Interviewer: The target is the Mn-dependent transcriptional regulator of the DtxR family from Halopenitus malekzadehii.

Target sequence: MSTLPEMERRGVHYLLAVAVLSDADDEERVPTGEIRSVLDVAPATVTEMVSKLDDRGLVDHEKYHGVTLTRHGDAIASDLAARVCVVSTYFESEFAAELDHRAAIDIAFTLPADGISTIREVTDSPCLDLCPEADGTAENRADR

Starting nanobody, numbered sequentially along its chain: EVQLVESGGGLVQAGGSLRLSCVASGIRTRLYMVAWYRQPPGNERDWVATISRSITKFADSVKGRFTVSRDNAKNTLYLQMNSLEPEDTATYYCWDWFLGIWGQGTLVTVSS

The two are predicted to dock like this:
Amino acid sequence: MSTLPEMERRGVHYLLAVAVLSDADDEERVPTGEIRSVLDVAPATVTEMVSKLDDRGLVDHEKYHGVTLTRHGDAIASDLAARVCVVSTYFESEFAAELDHRAAIDIAFTLPADGISTIREVTDSPCLDLCPEADGTAENRADR
Amino acid sequence: EVQLVESGGGLVQAGGSLRLSCVASGIRTRLYMVAWYRQPPGNERDWVATISRSITKFADSVKGRFTVSRDNAKNTLYLQMNSLEPEDTATYYCWDWFLGIWGQGTLVTVSS
């Protein structure tokens, strides 16, 4: 299992929340209130975590105006989203189980890339391959 | 409480068309990573289509006949099903990968 700091693992959940609430065709910033609602966490926690993602160049946080993904953040979020889909569909396929979404994110984050690739192959996964190496968008997803 | 609700199912003749809807309620979400599945009577659930942001993927059995569209203002995802065949008869479900939830399903019956 992953030995990463809990702070980094929690950051993944926030990054994915921003991605889920974002629209590729809409440049509107995601209000921190929406992030809080999706994750069901305290307001101060959202501000702290979004600030950390901003410091790492994954989001662009404008105080009082909300959050957008950076190009780097979007690439990471897209890769993570594909991994979560692979994990979730694997559990449905092999165990007829609806995996808790927080657990699916944690598993997807923890597994090495070759673990995800193996699951994708053995399950003939229906998931979109958002990773540049697999879906013909070999460049980063900044130009989407 | 967060729910996905499918609608638009019904009885249709072979060659006909139907448009299914998937609406998220109880929370504002933009339905960015949603899949359509279908379960034929007495069989297991089969994947039909996935939509992620602006990218879509379809199962070979429906490719060219089904399309997906989205209305962000209504928080609704649509599955347009054309040239329906009796083999398309199933209960259709939407599934959101982030919320980890399934809708209750809407029945589509295609008569020969």

Designer: Every structure and effect on binding here is a computed prediction, not a measurement.

Interviewer: How does the binder fare with M33Y, R53Y and F98E?

Designer: It scores far below the starting design and has no reliable pose. Originally, Met33 in CDR1 touches target Ala81 and Leu130, and Arg53 in CDR2 pairs with target Asp74. Phe98 in CDR3 sits among target Leu16, Ala17, Val20, Val38 and Ile105. Burying glutamate there would probably be costly, though all three swaps may contribute.

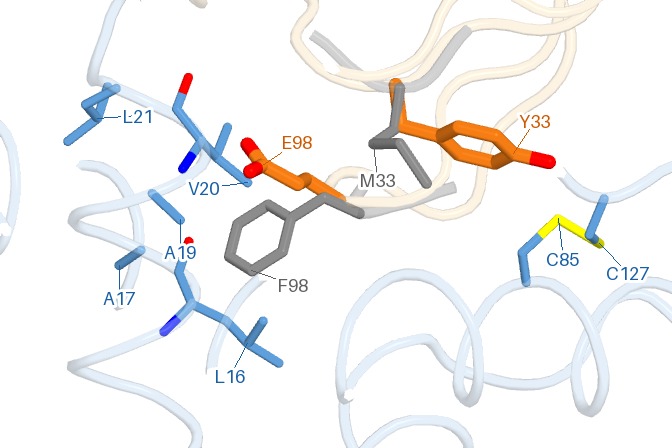
F98E and M33Y laid onto the earlier pose near target Leu16, Val20 and Cys85, with old side chains gray, new ones orange and target residues blue. Throughout, dashed lines are the polar contacts of just the one model drawn; the discussion ignores those that don't recur across predictions.

Interviewer: What about Y32F, I55F and W97F?

Designer: That variant scores below the start. The original Tyr32 lies against target Val20 and Ser22, Ile55 against Leu128, and Trp97 against Val20, Ala81 and Val84. The replacements are all hydrophobic, but their placement is too uncertain to explain the loss.

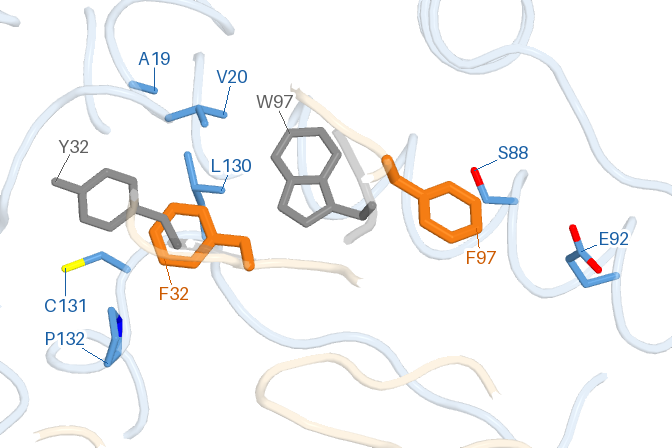
Y32F and W97F, with target Ala19, Val20, Ser88 and Leu130.

Interviewer: And I27P, S52N and R53S?

Designer: Again the start scores above the variant, whose pose is uncertain. Ile27 originally grazes target Val38, and Ser52 touches Leu128. Serine at 53 cannot reproduce the salt bridge to target Asp74, which is one plausible cost.

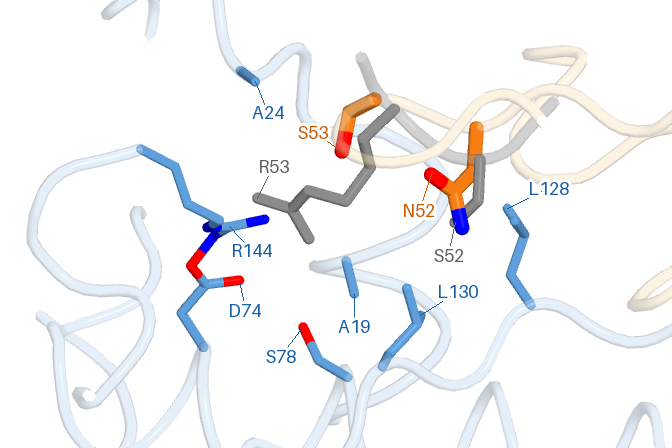
R53S and S52N laid onto the earlier pose near target Asp74, Ser78 and Leu128.

Interviewer: What happens with S52F, K57R and W97F?

Designer: This scores above the start and becomes the running best, with all three swaps kept. As the pose shifts, position 52 exchanges target Leu128 for Ser78, Ala81 and Leu130. Lys57 only brushed the target's loop, whereas Arg57 hydrogen-bonds to its Asp129 backbone. The smaller Phe97 moves to target Cys85. A ring at 52 may cover the largely nonpolar surface better than serine, but the credit cannot be divided.

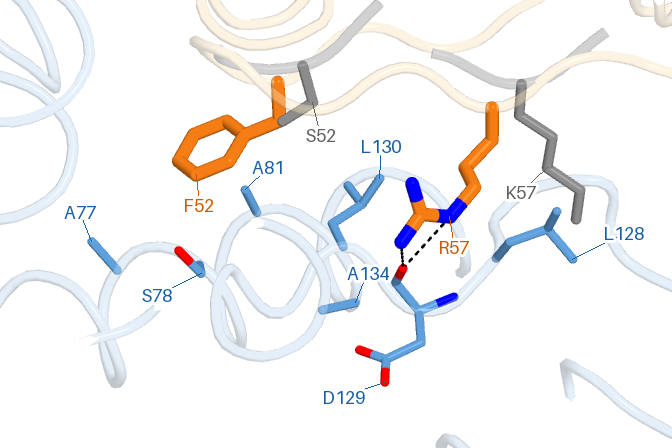
K57R and S52F, with target Ser78, Ala81, Asp129 and Leu130.

Interviewer: Building on that, what do Y32F, I55G and G100D give?

Designer: A variant that scores below the running best and docks differently. Position 32 leaves target Val20, Ser22 and Asp23 for Ala19 and Ala81. Ile55 covered target Leu130 and Pro132, while glycine only skims Pro126. Asp100 makes fuller contact with target His101, but that may not offset losing the hydrophobic side chain at 55.

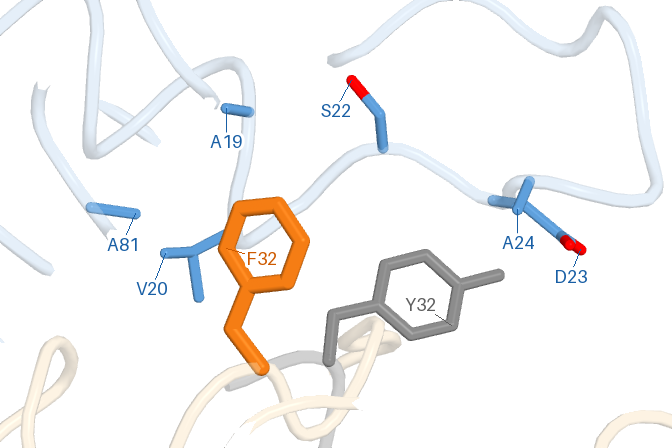
Y32F, with target Ala19, Val20, Ser22, Asp23 and Ala81.

Interviewer: How about Y32M with R53Y?

Designer: The pair scores below the running best. In the shifted pose, Met32 finds no lasting partner. Tyr53 rests on target Ser78 and Ala81, giving up arginine's salt bridge to Asp74 and hydrogen bond to the Ala19 backbone. Binder Arg28 also trades target Glu34 for Asp23. I suspect the neutral ring is a poor substitute for the charge at 53.

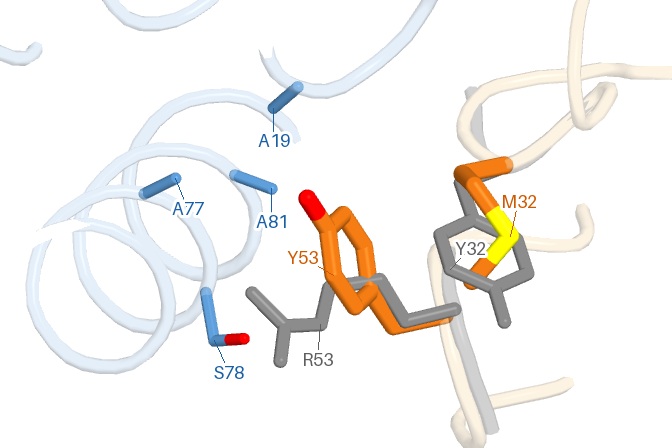
R53Y and Y32M, with the old binder laid onto the new pose near target Ala19, Ser78 and Ala81.

Interviewer: Where do R28Q, F52D and R53H land?

Designer: Far below the running best, without a dependable pose. The swaps remove the arginines that pair with target Glu34 and Asp74. They also put a carboxylate where Phe52 meets target Ala81 and Leu130, nonpolar residues that cannot compensate a charge. Any of these could hurt.

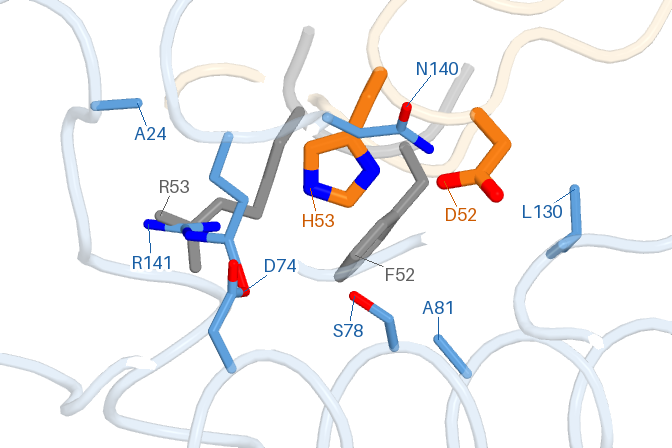
R53H and F52D, with target Asp74, Ser78, Ala81 and Leu130.

Interviewer: What of R30W, T50L and F52S?

Designer: These score far below the running best too. Trp30 touches target Ser22 and Asp23, replacing arginine's hydrogen bond to the Leu21 backbone. Position 50 moves from target Leu130 to Cys85, Pro126 and Cys127. Ser52 retains only a glancing contact with Leu130, and framework Arg45 loses its salt bridge to target Glu92. The new contacts apparently fail to repay those losses.

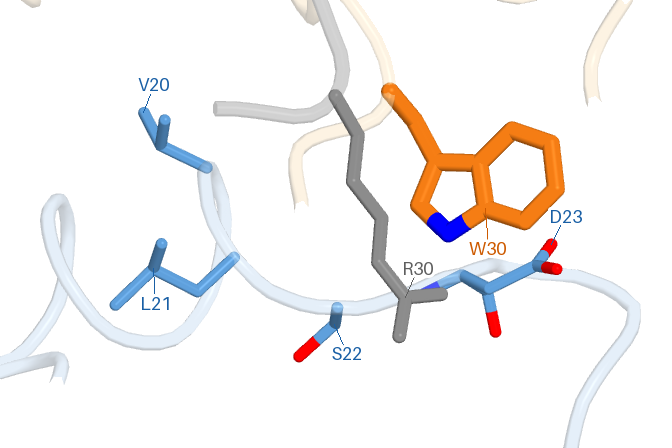
R30W, with target Val20, Leu21, Ser22 and Asp23.

Interviewer: Suppose the swaps are R28Y, S54Y and W95E.

Designer: Then the variant scores below the running best. Tyr54 reaches target Ala24, Asp25 and Arg141, hydrogen-bonding to Asp25, where serine had no regular partner. However, Tyr28 touches target Glu34 without the salt bridge, and Glu95 abandons tryptophan's contacts with Ser88 and Thr89. The added contacts seem to be worth less than the established ones.

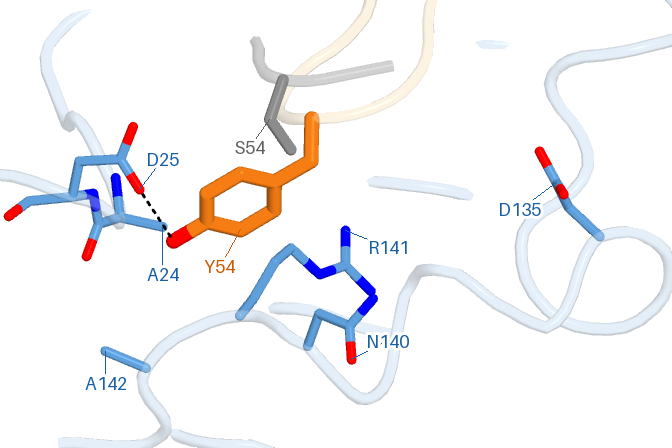
S54Y, with target Ala24, Asp25 and Arg141.

Interviewer: And M33I, R53L and W95H?

Designer: The running best scores far above this variant, which cannot be placed with confidence. Met33 normally fits against target Leu16, Val20, Ala81 and Val84, and a shorter, branched isoleucine may not follow that surface. Leu53 has no charge for target Asp74, and His95 offers a smaller ring to Ser88 and Thr89. The cause remains open.

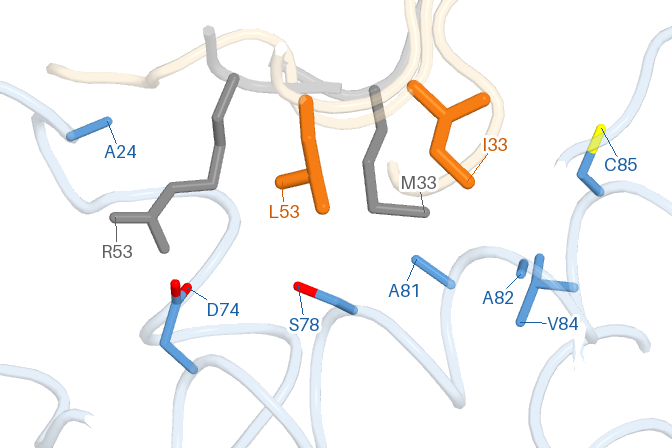
M33I and R53L, with target Asp74, Ala81 and Val84.

Interviewer: How do T50D, F97S and L99T do?

Designer: They score far below the running best, and the pose is unresolved. In the running best, Thr50 touches target Leu130, Phe97 touches Cys85, and Leu99's backbone hydrogen-bonds to His101. All three swaps add polarity, which probably suits the first two nonpolar partners poorly.

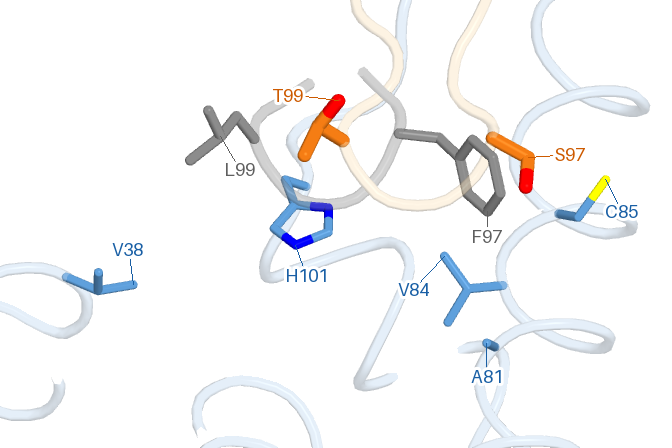
F97S and L99T, with target Val84, Cys85 and His101.

Interviewer: What if Y32M is paired with R57S?

Designer: That scores above the running best and replaces it, so both swaps carry forward. Met32 keeps tyrosine's contacts with target Val20 and Asp23 but drops Ser22. Ser57 loses the bond to the target's Asp129 backbone and only brushes that loop. The explanation may lie in the shifted pose, where binder Arg30 pairs with target Glu34 and Phe52 reaches Ala19. Y32M lost ground alongside R53Y, so its companion swap evidently matters.

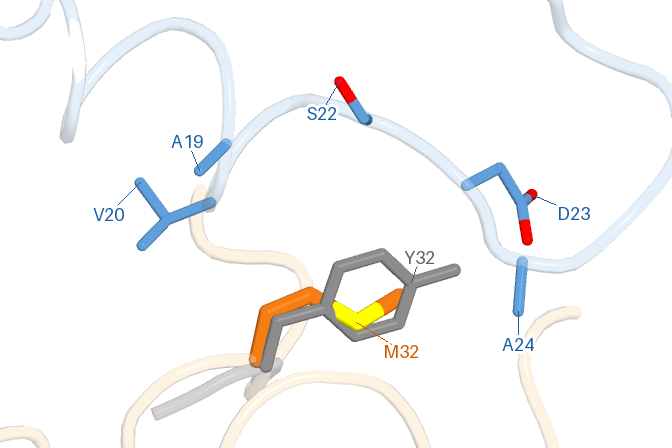
Y32M, with target Val20, Ser22 and Asp23.

Interviewer: From there, what about F52R, F58V and F98I?

Designer: The variant scores far below the new running best, with no trustworthy pose. Phe58 has no steady role at the interface, but the other two do. Phe52 covers target Ala19, Ala77, Ser78, Ala81 and Leu130, an unlikely home for a charge. Isoleucine at 98 stays hydrophobic, yet may not fill the ring's space among target Leu16, Ala17, Val20 and Ile105.

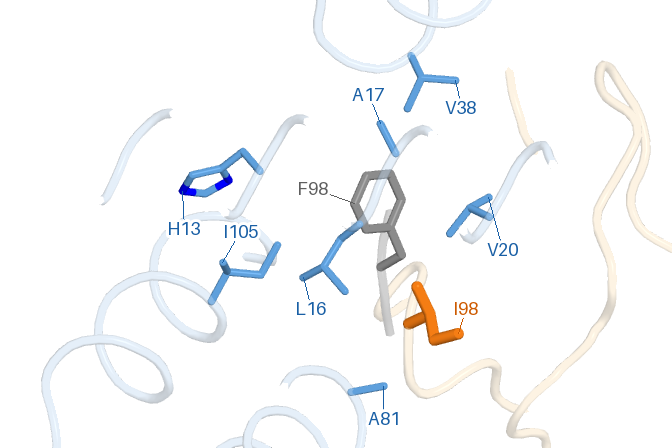
F98I, with target Leu16, Ala17, Val20 and Ile105.

Interviewer: And R28V, A59S and F98T?

Designer: Also far below the running best. Arg28 has no lasting partner in that design, and valine only grazes target Leu21. Position 59 makes no steady contact either way. Thr98 keeps target Leu16 and Val20 and gains a backbone hydrogen bond to His101, but loses Ala17 and Ile105. Binder Met33 and Arg30 also lose contacts as the pose moves. An underfilled site at 98 is the likeliest explanation.

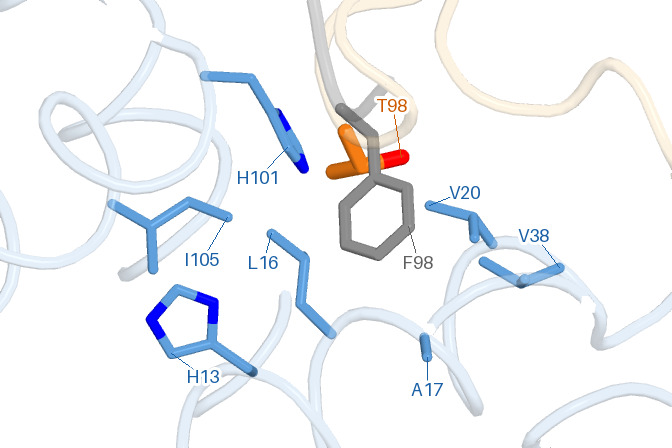
F98T, with target Leu16, Ala17, Val20, His101 and Ile105.

Interviewer: What comes of M32I and I55V?

Designer: Together they score below the running best. Ile32 only skims target Ala19 and Val20, losing methionine's firmer contact with Val20 and Asp23. Val55 moves from target Leu130 and Pro132 to Leu128, and binder Arg30 loses its salt bridge to Glu34. Both side chains are shorter, which may encourage the shift in pose.

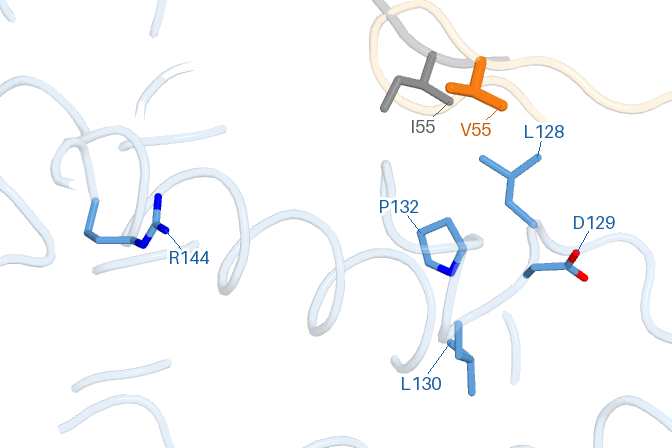
I55V, with target Leu128, Leu130 and Pro132.

Interviewer: How about I55V with R30K and F52L?

Designer: This combination scores above the running best and takes over, with all three swaps kept. Leu52 gives up target Ala19, Ala77 and Ser78, retains Ala81 and Leu130, and adds Ala82 and Cys85. Val55 stays on Leu130. Lys30 still touches target Leu21 but loses arginine's hydrogen bond and salt bridge. Elsewhere, binder Ile27 gains target Ser37 and Val38, and framework Tyr37 hydrogen-bonds to Ser93. Leucine may seat better along the helix, though no single swap can claim the gain.

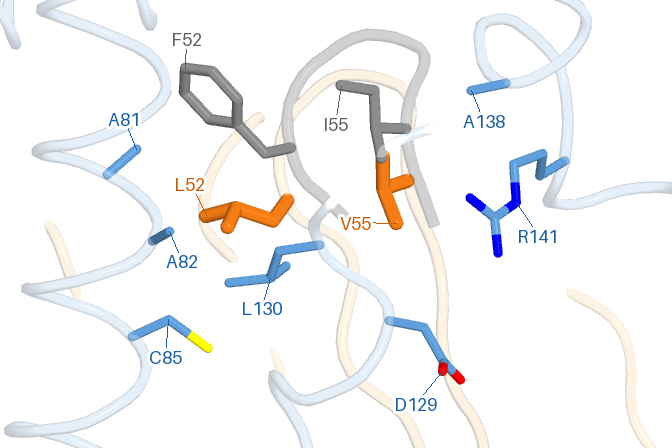
F52L and I55V, with target Ala81, Ala82, Cys85 and Leu130.

Interviewer: What do I27H, R28I and F98Y do?

Designer: They score level with the running best, which stays. His27 loses target Ser37 and Val38, while Ile28 takes up Val38 in place of arginine's salt bridge to Glu34. Tyr98 holds target Leu16, Val20 and Val38, though not Ala17 or Ile105. Keeping an aromatic ring there may be why this swap is tolerated.

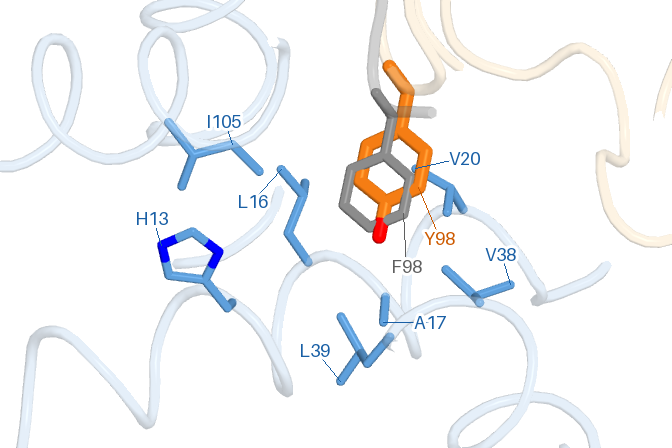
F98Y, with target Leu16, Val20, Val38 and Ile105.

Interviewer: Which design comes out best overall?

Designer: The one carrying R30K, Y32M, S52L, I55V, K57S and W97F relative to the start. It scores far above the starting design, with a confidently predicted interface.

Final sequence: EVQLVESGGGLVQAGGSLRLSCVASGIRTKLMMVAWYRQPPGNERDWVATILRSVTSFADSVKGRFTVSRDNAKNTLYLQMNSLEPEDTATYYCWDFFLGIWGQGTLVTVSS

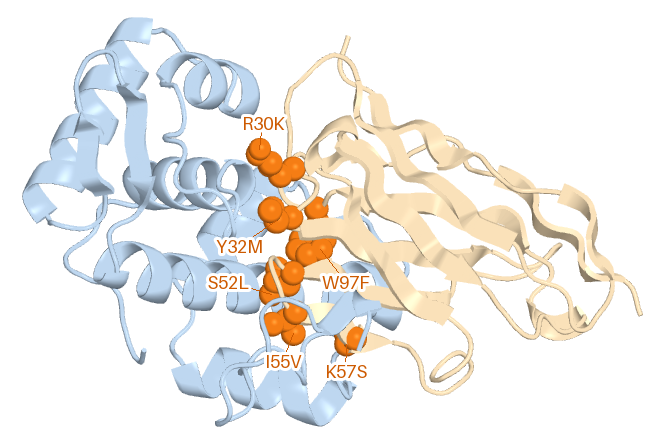
The final complex, with the target pale blue, the binder pale orange and side chains that differ from the start as orange spheres.

Interviewer: So what does this target want from a binder?

Designer: The predictions favor hydrophobic cover for its helices. Binder position 98 suits an aromatic ring against target Leu16, Val20 and Val38, preferably phenylalanine, which also reaches Ala17 and Ile105. Met32 and Met33 share target Val20, while Phe97 and Trp95 cover the helix from Val84 to Glu92. Position 52 suits leucine or phenylalanine between target Ala81 and Leu130, with valine or isoleucine at 55 beside Leu130.

Around that core, they favor Arg53 facing target Asp74, since every variant replacing it scores below the running best. Arg28's salt bridge to target Glu34 looks more negotiable. Avoid charges at 52 and 98, small or branched side chains at 98, and polar replacements at 95 and 97. Because every variant combines swaps, these preferences are inferences, and they may depend on the neighboring residues and the pose.